Researcher: A tyrosine on a strand, near a proline-rich loop, marks this site on a putative phage-derived coiled-coil protein from Enterobacterales.

The target: MSEEKGLVRRITEAATSAGGALKGAVDLAKEVNALQVDYNVKSKTIDLLDKLIDARTGQFALTELLNEAKQRIVELESLLEKKQDWDSEKMNYEMYHPITNTVVYVLKPTDDPEFKPHYLCTTCYESGMKSILQYHTSNAAYKILKCHKCSAEYKFPRNIEVSGKTPAPLQPAR

The starting 68-residue minibinder: SDDPPDGFFARIVPVERDGRPFRAIRALRREGGRETLLDSLLVPASASTDAFYDKLQAFMEAVEAALQ

Here is the predicted structure of the unmutated complex.
């Protein structure tokens, strides 16, 4: 099985090869135009040189357009890769209700020793962004976790208040 | 510092009992670089995600309450 070059690389290589051949033809026509020959031959040689120069100018313009298209293709491929990465990662999460009327996404449990439970902001999840909820505050009824990307707040069951601080509901071990 | 902060946290560890797989929820306290196991709860590995997180929340709340 052979490795295939990307479309952008193939286009660039073809344009470079064509440009080299055309430059060679212009240089040769200039050498012929410098010869001492009769007027009719010289006139046609000048006409040929003008047409070759026009073709080379057009080839440069095409090469610049191809370079612009190459840059756009690279940008689009990067955006597609990021979207595919998120589409794959979002399958590791599912919807969870920590209390009535609160909806978050949670990491599905695995047997991985590095499994670290956490919650995601629903608003960011639906917009294609991953945002892990952080502890914000507590009151007598609820613990509040907050998304620091969009500022959305989520109610969780209240932990027992400790002096000075309320711990996060899930803290990964080191 | 690279060390985890002092405090109260959970560690999830796969375990087997009587040939059946479980996830152990281990409630730990870290103080001055020492980790102390406070309590542990076994949840069947077959539990749904909802059941796992319900048990995690209830267990960690109960352990934290006992610390008060």
């Amino acid at each position: 099985m052979s490795e295939e070059k990307g479309l952008v690389r193939r286009i660039t290589e073809a344009a470079t090869s064509a440009g080299g051949a055309l430059k060679g033809a212009v240089d040769l026509a200039k050498e012929v135009n410098a010869l001492q020959v009769d007027y009719n031959v010289k006139s046609k040689t000048i006409d040929l040189l003008d047409k070759l120069i026009d073709a080379r100018t057009g080839q440069f313009a095409l090469t610049e357009l191809l370079n612009e298209a190459k840059q756009r293709i690279v940008e689009l491929e990067s955006l597609l890769e990021k979207k595919q990465d998120w589409d794959s990662e979002k399958m590791n999460y599912e919807m969870y209700h920590p209390i009535t009327n609160t909806v978050v996404y949670v990491l599905k449990p695995t047997d991985d020793p590095e499994f670290k439970p956490h919650y995601l902001c629903t608003t960011c999840y639906e917009s294609g962004m991953k945002s892990i909820l952080q502890y914000h505050t507590s009151n007598a009824a609820y613990k509040i976790l907050k998304c620091h990307k969009c500022s959305a707040e989520y109610k969780f069951p209240r932990n027992i208040e400790v002096s000075g601080k309320t711990p996060a509901p899930l803290q990964p071990a080191r | 510092s690279d060390d985890p902060p002092d405090g109260f946290f959970a560690r999830i560890v796969p375990v087997e009992r009587d040939g059946r797989p479980f996830r152990a929820i281990r409630a730990l306290r870290r103080e001055g670089g020492r980790e102390t196991l406070l309590d542990s709860l076994l949840v069947p590995a077959s539990a749904s995600t909802d059941a796992f997180y319900d048990k995690l929340q209830a267990f960690m709340e109960a352990v934290e309450a006992a610390l008060q």

Modeller: All structures and effects on binding here are a model's predictions, plausible but unmeasured. Each round mutates the best design so far, the template.

Researcher: How would you categorise F9Y, in the binder's first strand: affinity-enhancing, reducing or neutral?

Modeller: Enhancing, by prediction, and it becomes the template. F9 only grazes target A173, and Y9 has no stable contact, so local contacts don't explain the gain. The binder shifts: its Q57 now rests against target P157, while its R23 loses a hydrogen bond to the target's P109 backbone.

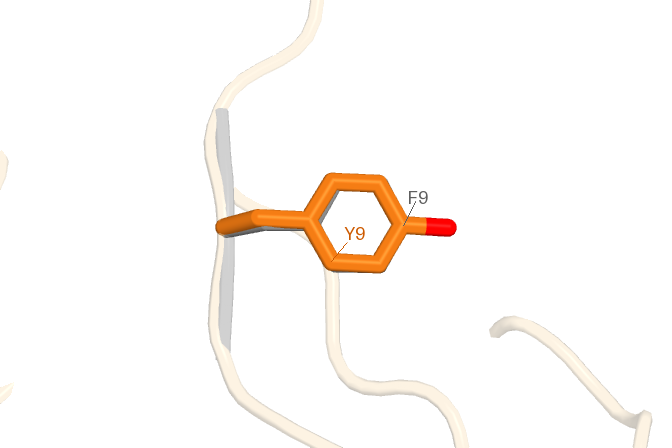
F9Y, old side chain gray and new orange, with no target residue (otherwise blue) near enough to draw. Throughout, dashed lines are the polar contacts of just the one model drawn; only those that persist from model to model count as bonds in the text.

Researcher: Is the variant with T49E and E61N, both in the helix, worse at binding than the template?

Modeller: Yes, it is predicted to be far worse, with no reliable placement. In the template, T49 hydrogen-bonds to target E94 and lies against E94 and P109, while E61 forms a salt bridge with target K143. E94 may repel a new glutamate, but either mutation could be responsible.

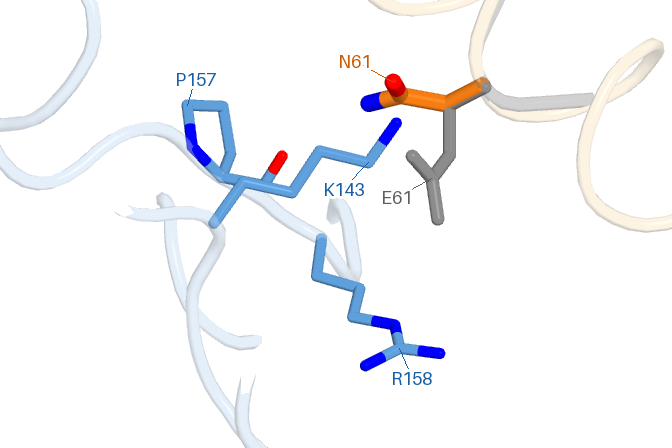
E61N overlaid beside target K143, P157 and R158.

Researcher: Gain, loss or no change from T49Q alone?

Modeller: A large predicted loss, with no dependable pose. Glutamine is uncharged, so repulsion can't explain this. The space beside target E94 and P109 probably suits short, branched threonine better than either longer side chain.

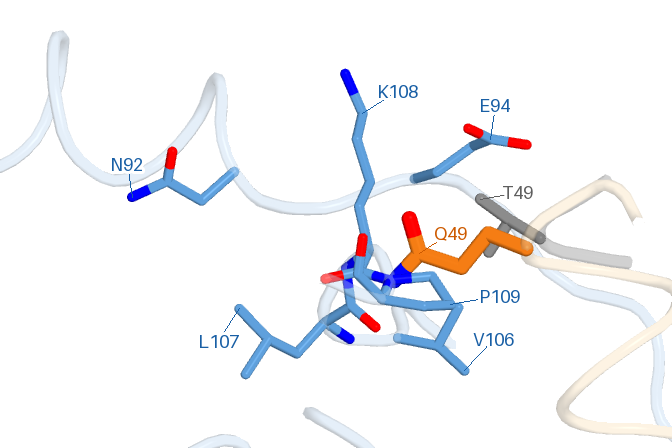
T49Q overlaid near target E94, K108 and P109.

Researcher: Is S40E with E61N neutral for binding?

Modeller: No, it's modelled as beneficial, and both join the template. Position 40, in the third strand, has no lasting contact before or after. The pose shifts, and N61 trades the salt bridge for hydrogen bonds to target K143 and the backbone of P157 and R158, also leaning on R158. The shorter amide seems well matched to that backbone, though its effect isn't isolated.

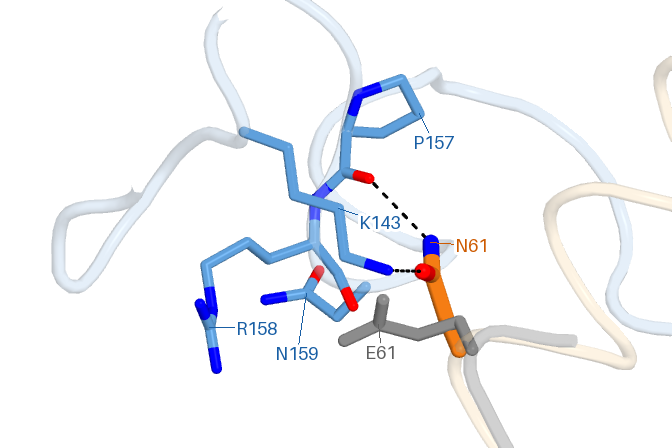
E61N with target K143, P157, R158 and N159.

Researcher: Does F59R with E64N, both helical, enhance affinity, reduce it or leave it alone?

Modeller: It sharply reduces predicted affinity, leaving the binder's position uncertain. E64 pairs with target K143, a salt bridge asparagine cannot make. F59 has no persistent target contact, so arginine there might instead disturb the binder's own fold.

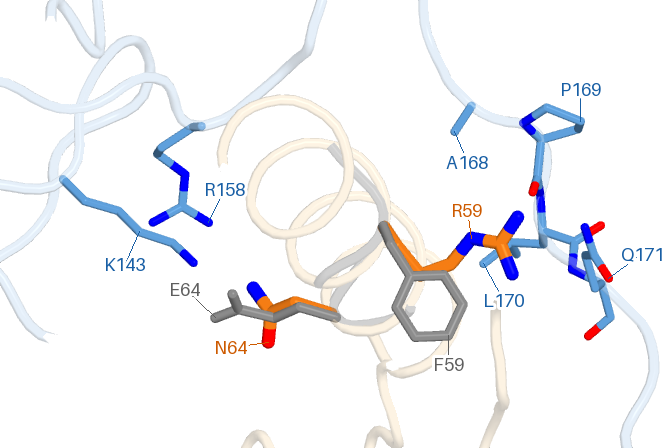
F59R and E64N overlaid near target K143, R158 and A168 to Q171.

Researcher: Does T49E with Q57E bind worse than the template?

Modeller: Yes, far worse in the prediction, with no trustworthy pose. Threonine's fit against target E94 and P109 is again given up. Further along the helix, Q57 hydrogen-bonds to target Y96 and touches F156 and P157, largely nonpolar neighbours that may disfavor a charge.

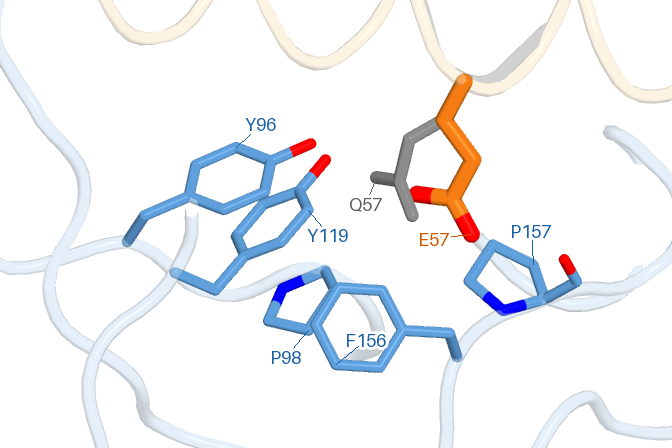
Q57E overlaid among target Y96, Y119, F156 and P157.

Researcher: Gain, loss or no change from Y53D with E64D?

Modeller: A heavy computed loss, without a clear docking position. From the helix, Y53 nestles among target Y96, V106, P109, P117 and Y119 and hydrogen-bonds to the L107 backbone. Small, charged aspartate is unlikely to fill that pocket. D64 keeps its charge but may fall short of target K143.

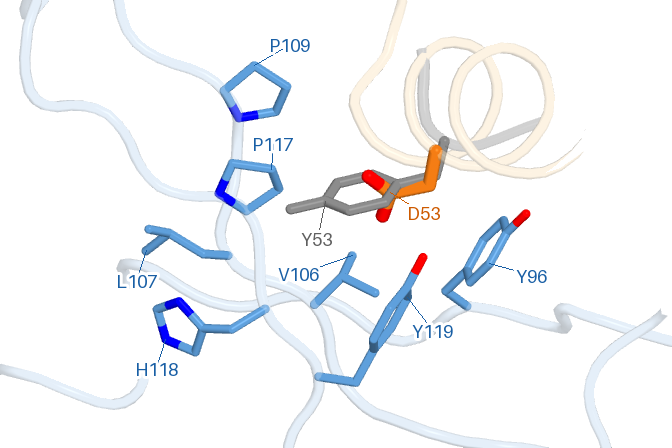
Y53D overlaid among target Y96, V106, L107, P109, P117 and Y119.

Researcher: Is R23N with D54W a neutral change?

Modeller: No, it's predicted to be very detrimental, and no convincing complex emerges. R23, in the second strand, lies on target P109, hydrogen-bonds to the T110 backbone and pairs with D111. Asparagine lacks that reach and charge. In the helix, D54 hydrogen-bonds to target Y96, where tryptophan may be too bulky. Either could account for the drop.

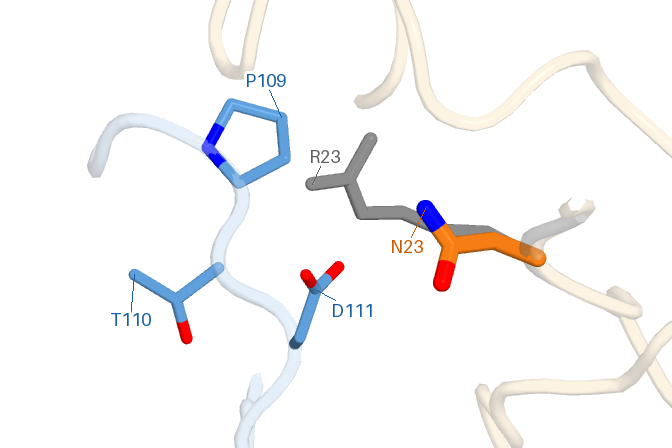
R23N overlaid beside target P109, T110 and D111.

Researcher: Which category fits Y53I with N61E: enhancing, reducing or neutral?

Modeller: Strongly affinity-reducing, as modelled, with the pose unresolved. Isoleucine is hydrophobic but lacks tyrosine's ring and hydroxyl, and N61E removes the amide that bonds to the target's backbone. Earlier templates dock with E61, so position 53 is the likelier cause.

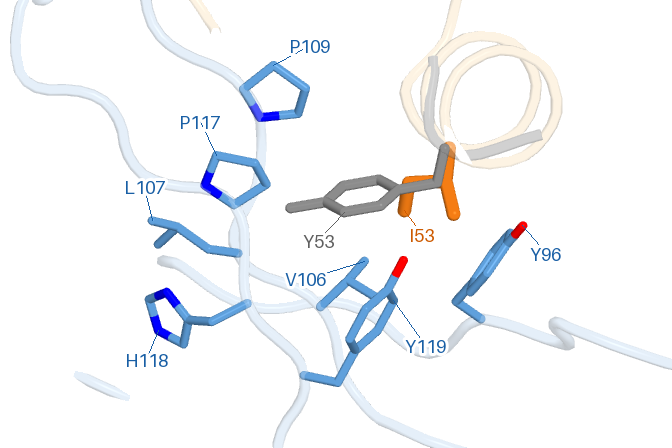
Y53I overlaid among target Y96, V106, P109, P117 and Y119.

Researcher: Is the variant with E40R and Q57E worse than the template?

Modeller: Yes, predicted binding is far worse. R40, like E40, holds no target residue. In a shifted pose, position 57 exchanges target Y96, F156 and P157 for a hydrogen bond to Y119 and a salt bridge with K143. Binder F8 and E64 pick up target A168, but binder D54 loses its backbone hydrogen bond to target Y96. The new contacts apparently don't compensate, though R40 may also contribute.

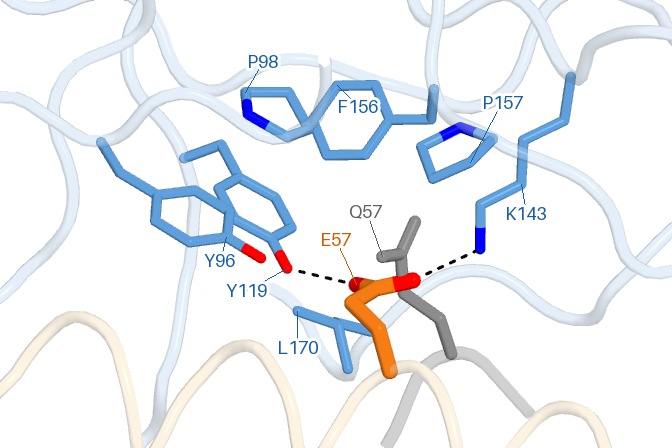
Q57E with target Y96, Y119, K143, F156 and P157.

Researcher: Gain, loss or no change from D2N with D6L, in the binder's opening loop?

Modeller: A predicted gain, and both enter the template. Neither aspartate has a steady partner on the target, nor does L6. With a shift in pose, N2 settles against target S138 and N139, and its backbone hydrogen-bonds to R158. Binder D3 and P4 also engage target Y135. Shedding negative charge may let the loop lie down, but neither mutation can take sole credit.

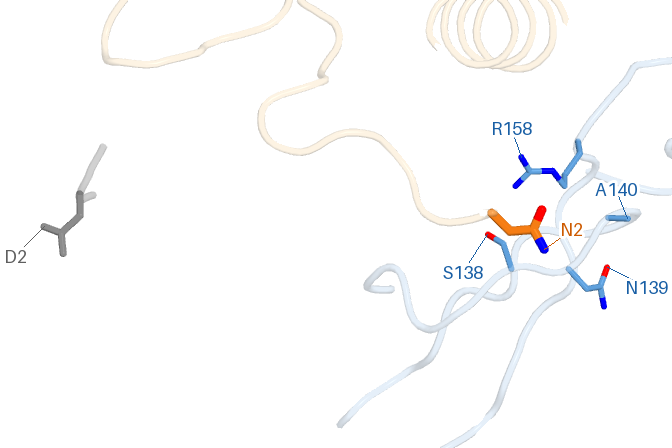
D2N with target S138, N139, A140 and R158.

Researcher: Is Y53F with Q57E neutral as far as binding goes?

Modeller: No, it's expected to be highly detrimental, with no reliable pose. Phenylalanine keeps the ring but lacks the hydroxyl that presumably bonds to the target's L107 backbone. However, Q57 rests on target F156, and Q57E appears in other large losses, so the hydroxyl's share is uncertain.

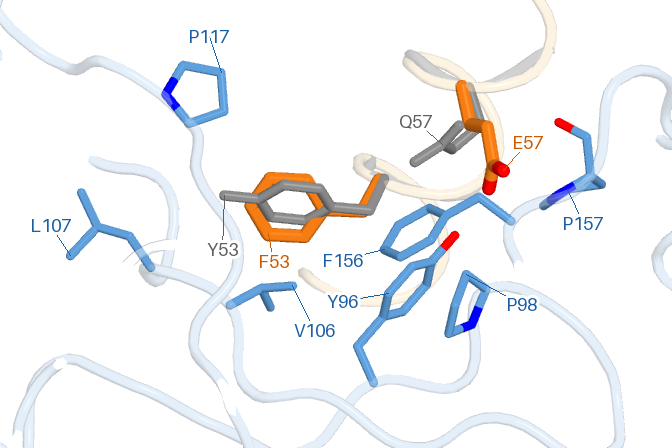
Y53F and Q57E overlaid near target Y96, L107, P117 and F156.

Researcher: How would you classify the effect of N2S with N61K on affinity?

Modeller: A large predicted reduction. S2 keeps none of N2's contacts. K61 only brushes target N159, giving up K143, P157 and R158, perhaps because K143 and R158 repel lysine. The binder moves, its loop releases target Y135, and its E64 parts from target K143.

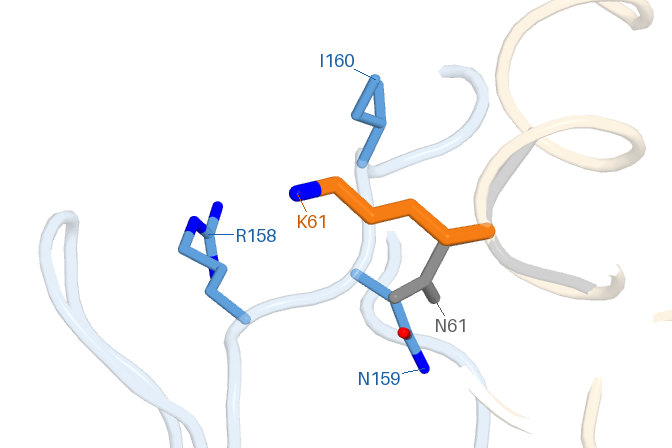
N61K with target R158, N159 and I160.

Researcher: Does Y53V alone bind worse than the template?

Modeller: Yes, far worse by prediction, with no credible placement. This isolates position 53. Valine probably cannot span the pocket between target Y96, P109 and P117, and it has no hydroxyl to offer the L107 backbone.

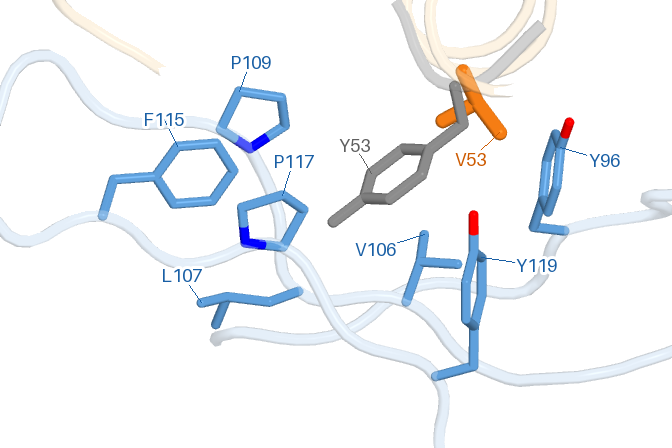
Y53V overlaid among target Y96, L107, P109, P117 and Y119.

Researcher: Gain, loss or no change from P14H with P44H?

Modeller: A large computed loss, with the pose in doubt. P14, in the first strand, just skims target D111 and P113, and P44, in the third, has no stable contact. The contacts explain little; the prolines may help maintain the binder's shape.

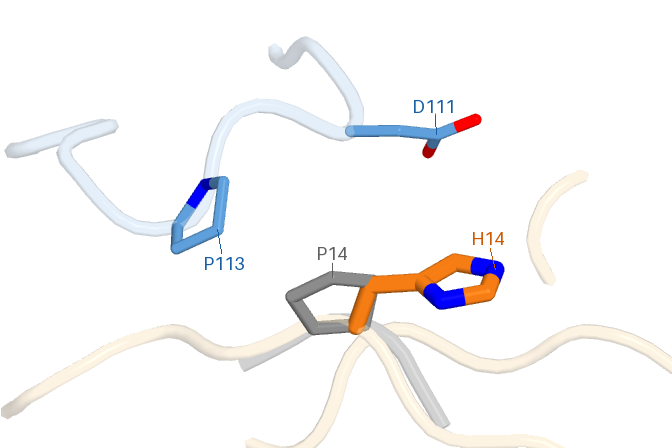
P14H overlaid beside target D111 and P113.

Researcher: Which design ranks best overall?

Modeller: The one carrying D2N, D6L, F9Y, S40E and E61N. It is predicted to bind far better than the start, with a confidently modelled interface.

Its sequence: SNDPPLGFYARIVPVERDGRPFRAIRALRREGGRETLLDELLVPASASTDAFYDKLQAFMNAVEAALQ

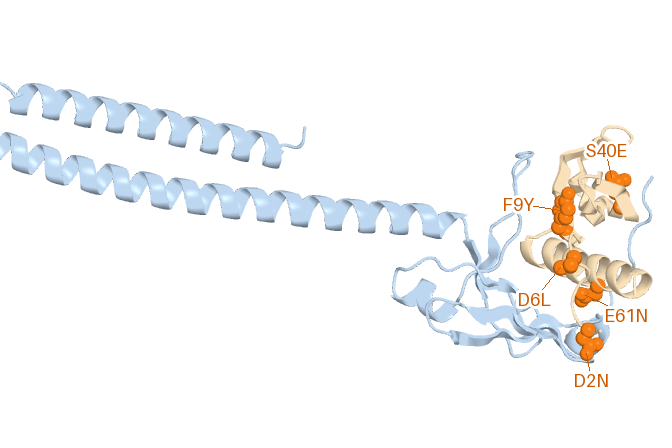
The final complex, target pale blue and binder pale orange, with side chains that differ from the start as orange spheres.

Researcher: What does this target want from a binder?

Modeller: The predictions favor a helix with tyrosine at 53, filling the target's pocket of tyrosines and prolines, and compact threonine at 49, beside target E94. Single mutations support both.

Paired mutations suggest, less directly, neutral amides at 57 and 61, by target F156 and the P157 backbone. They also point to glutamate at 64 for target K143, arginine at 23 for target D111, aspartate at 54 for target Y96, and a less acidic opening loop with asparagine at 2. Binder I12, F52 and L56, never varied, supply hydrophobic cover for target P109, F115 and P117.

The predictions disfavor smaller side chains at 53 and longer ones at 49, and, more tentatively, charge at 57 or 61 and replacing binder F59, P14 or P44 just because they make little contact.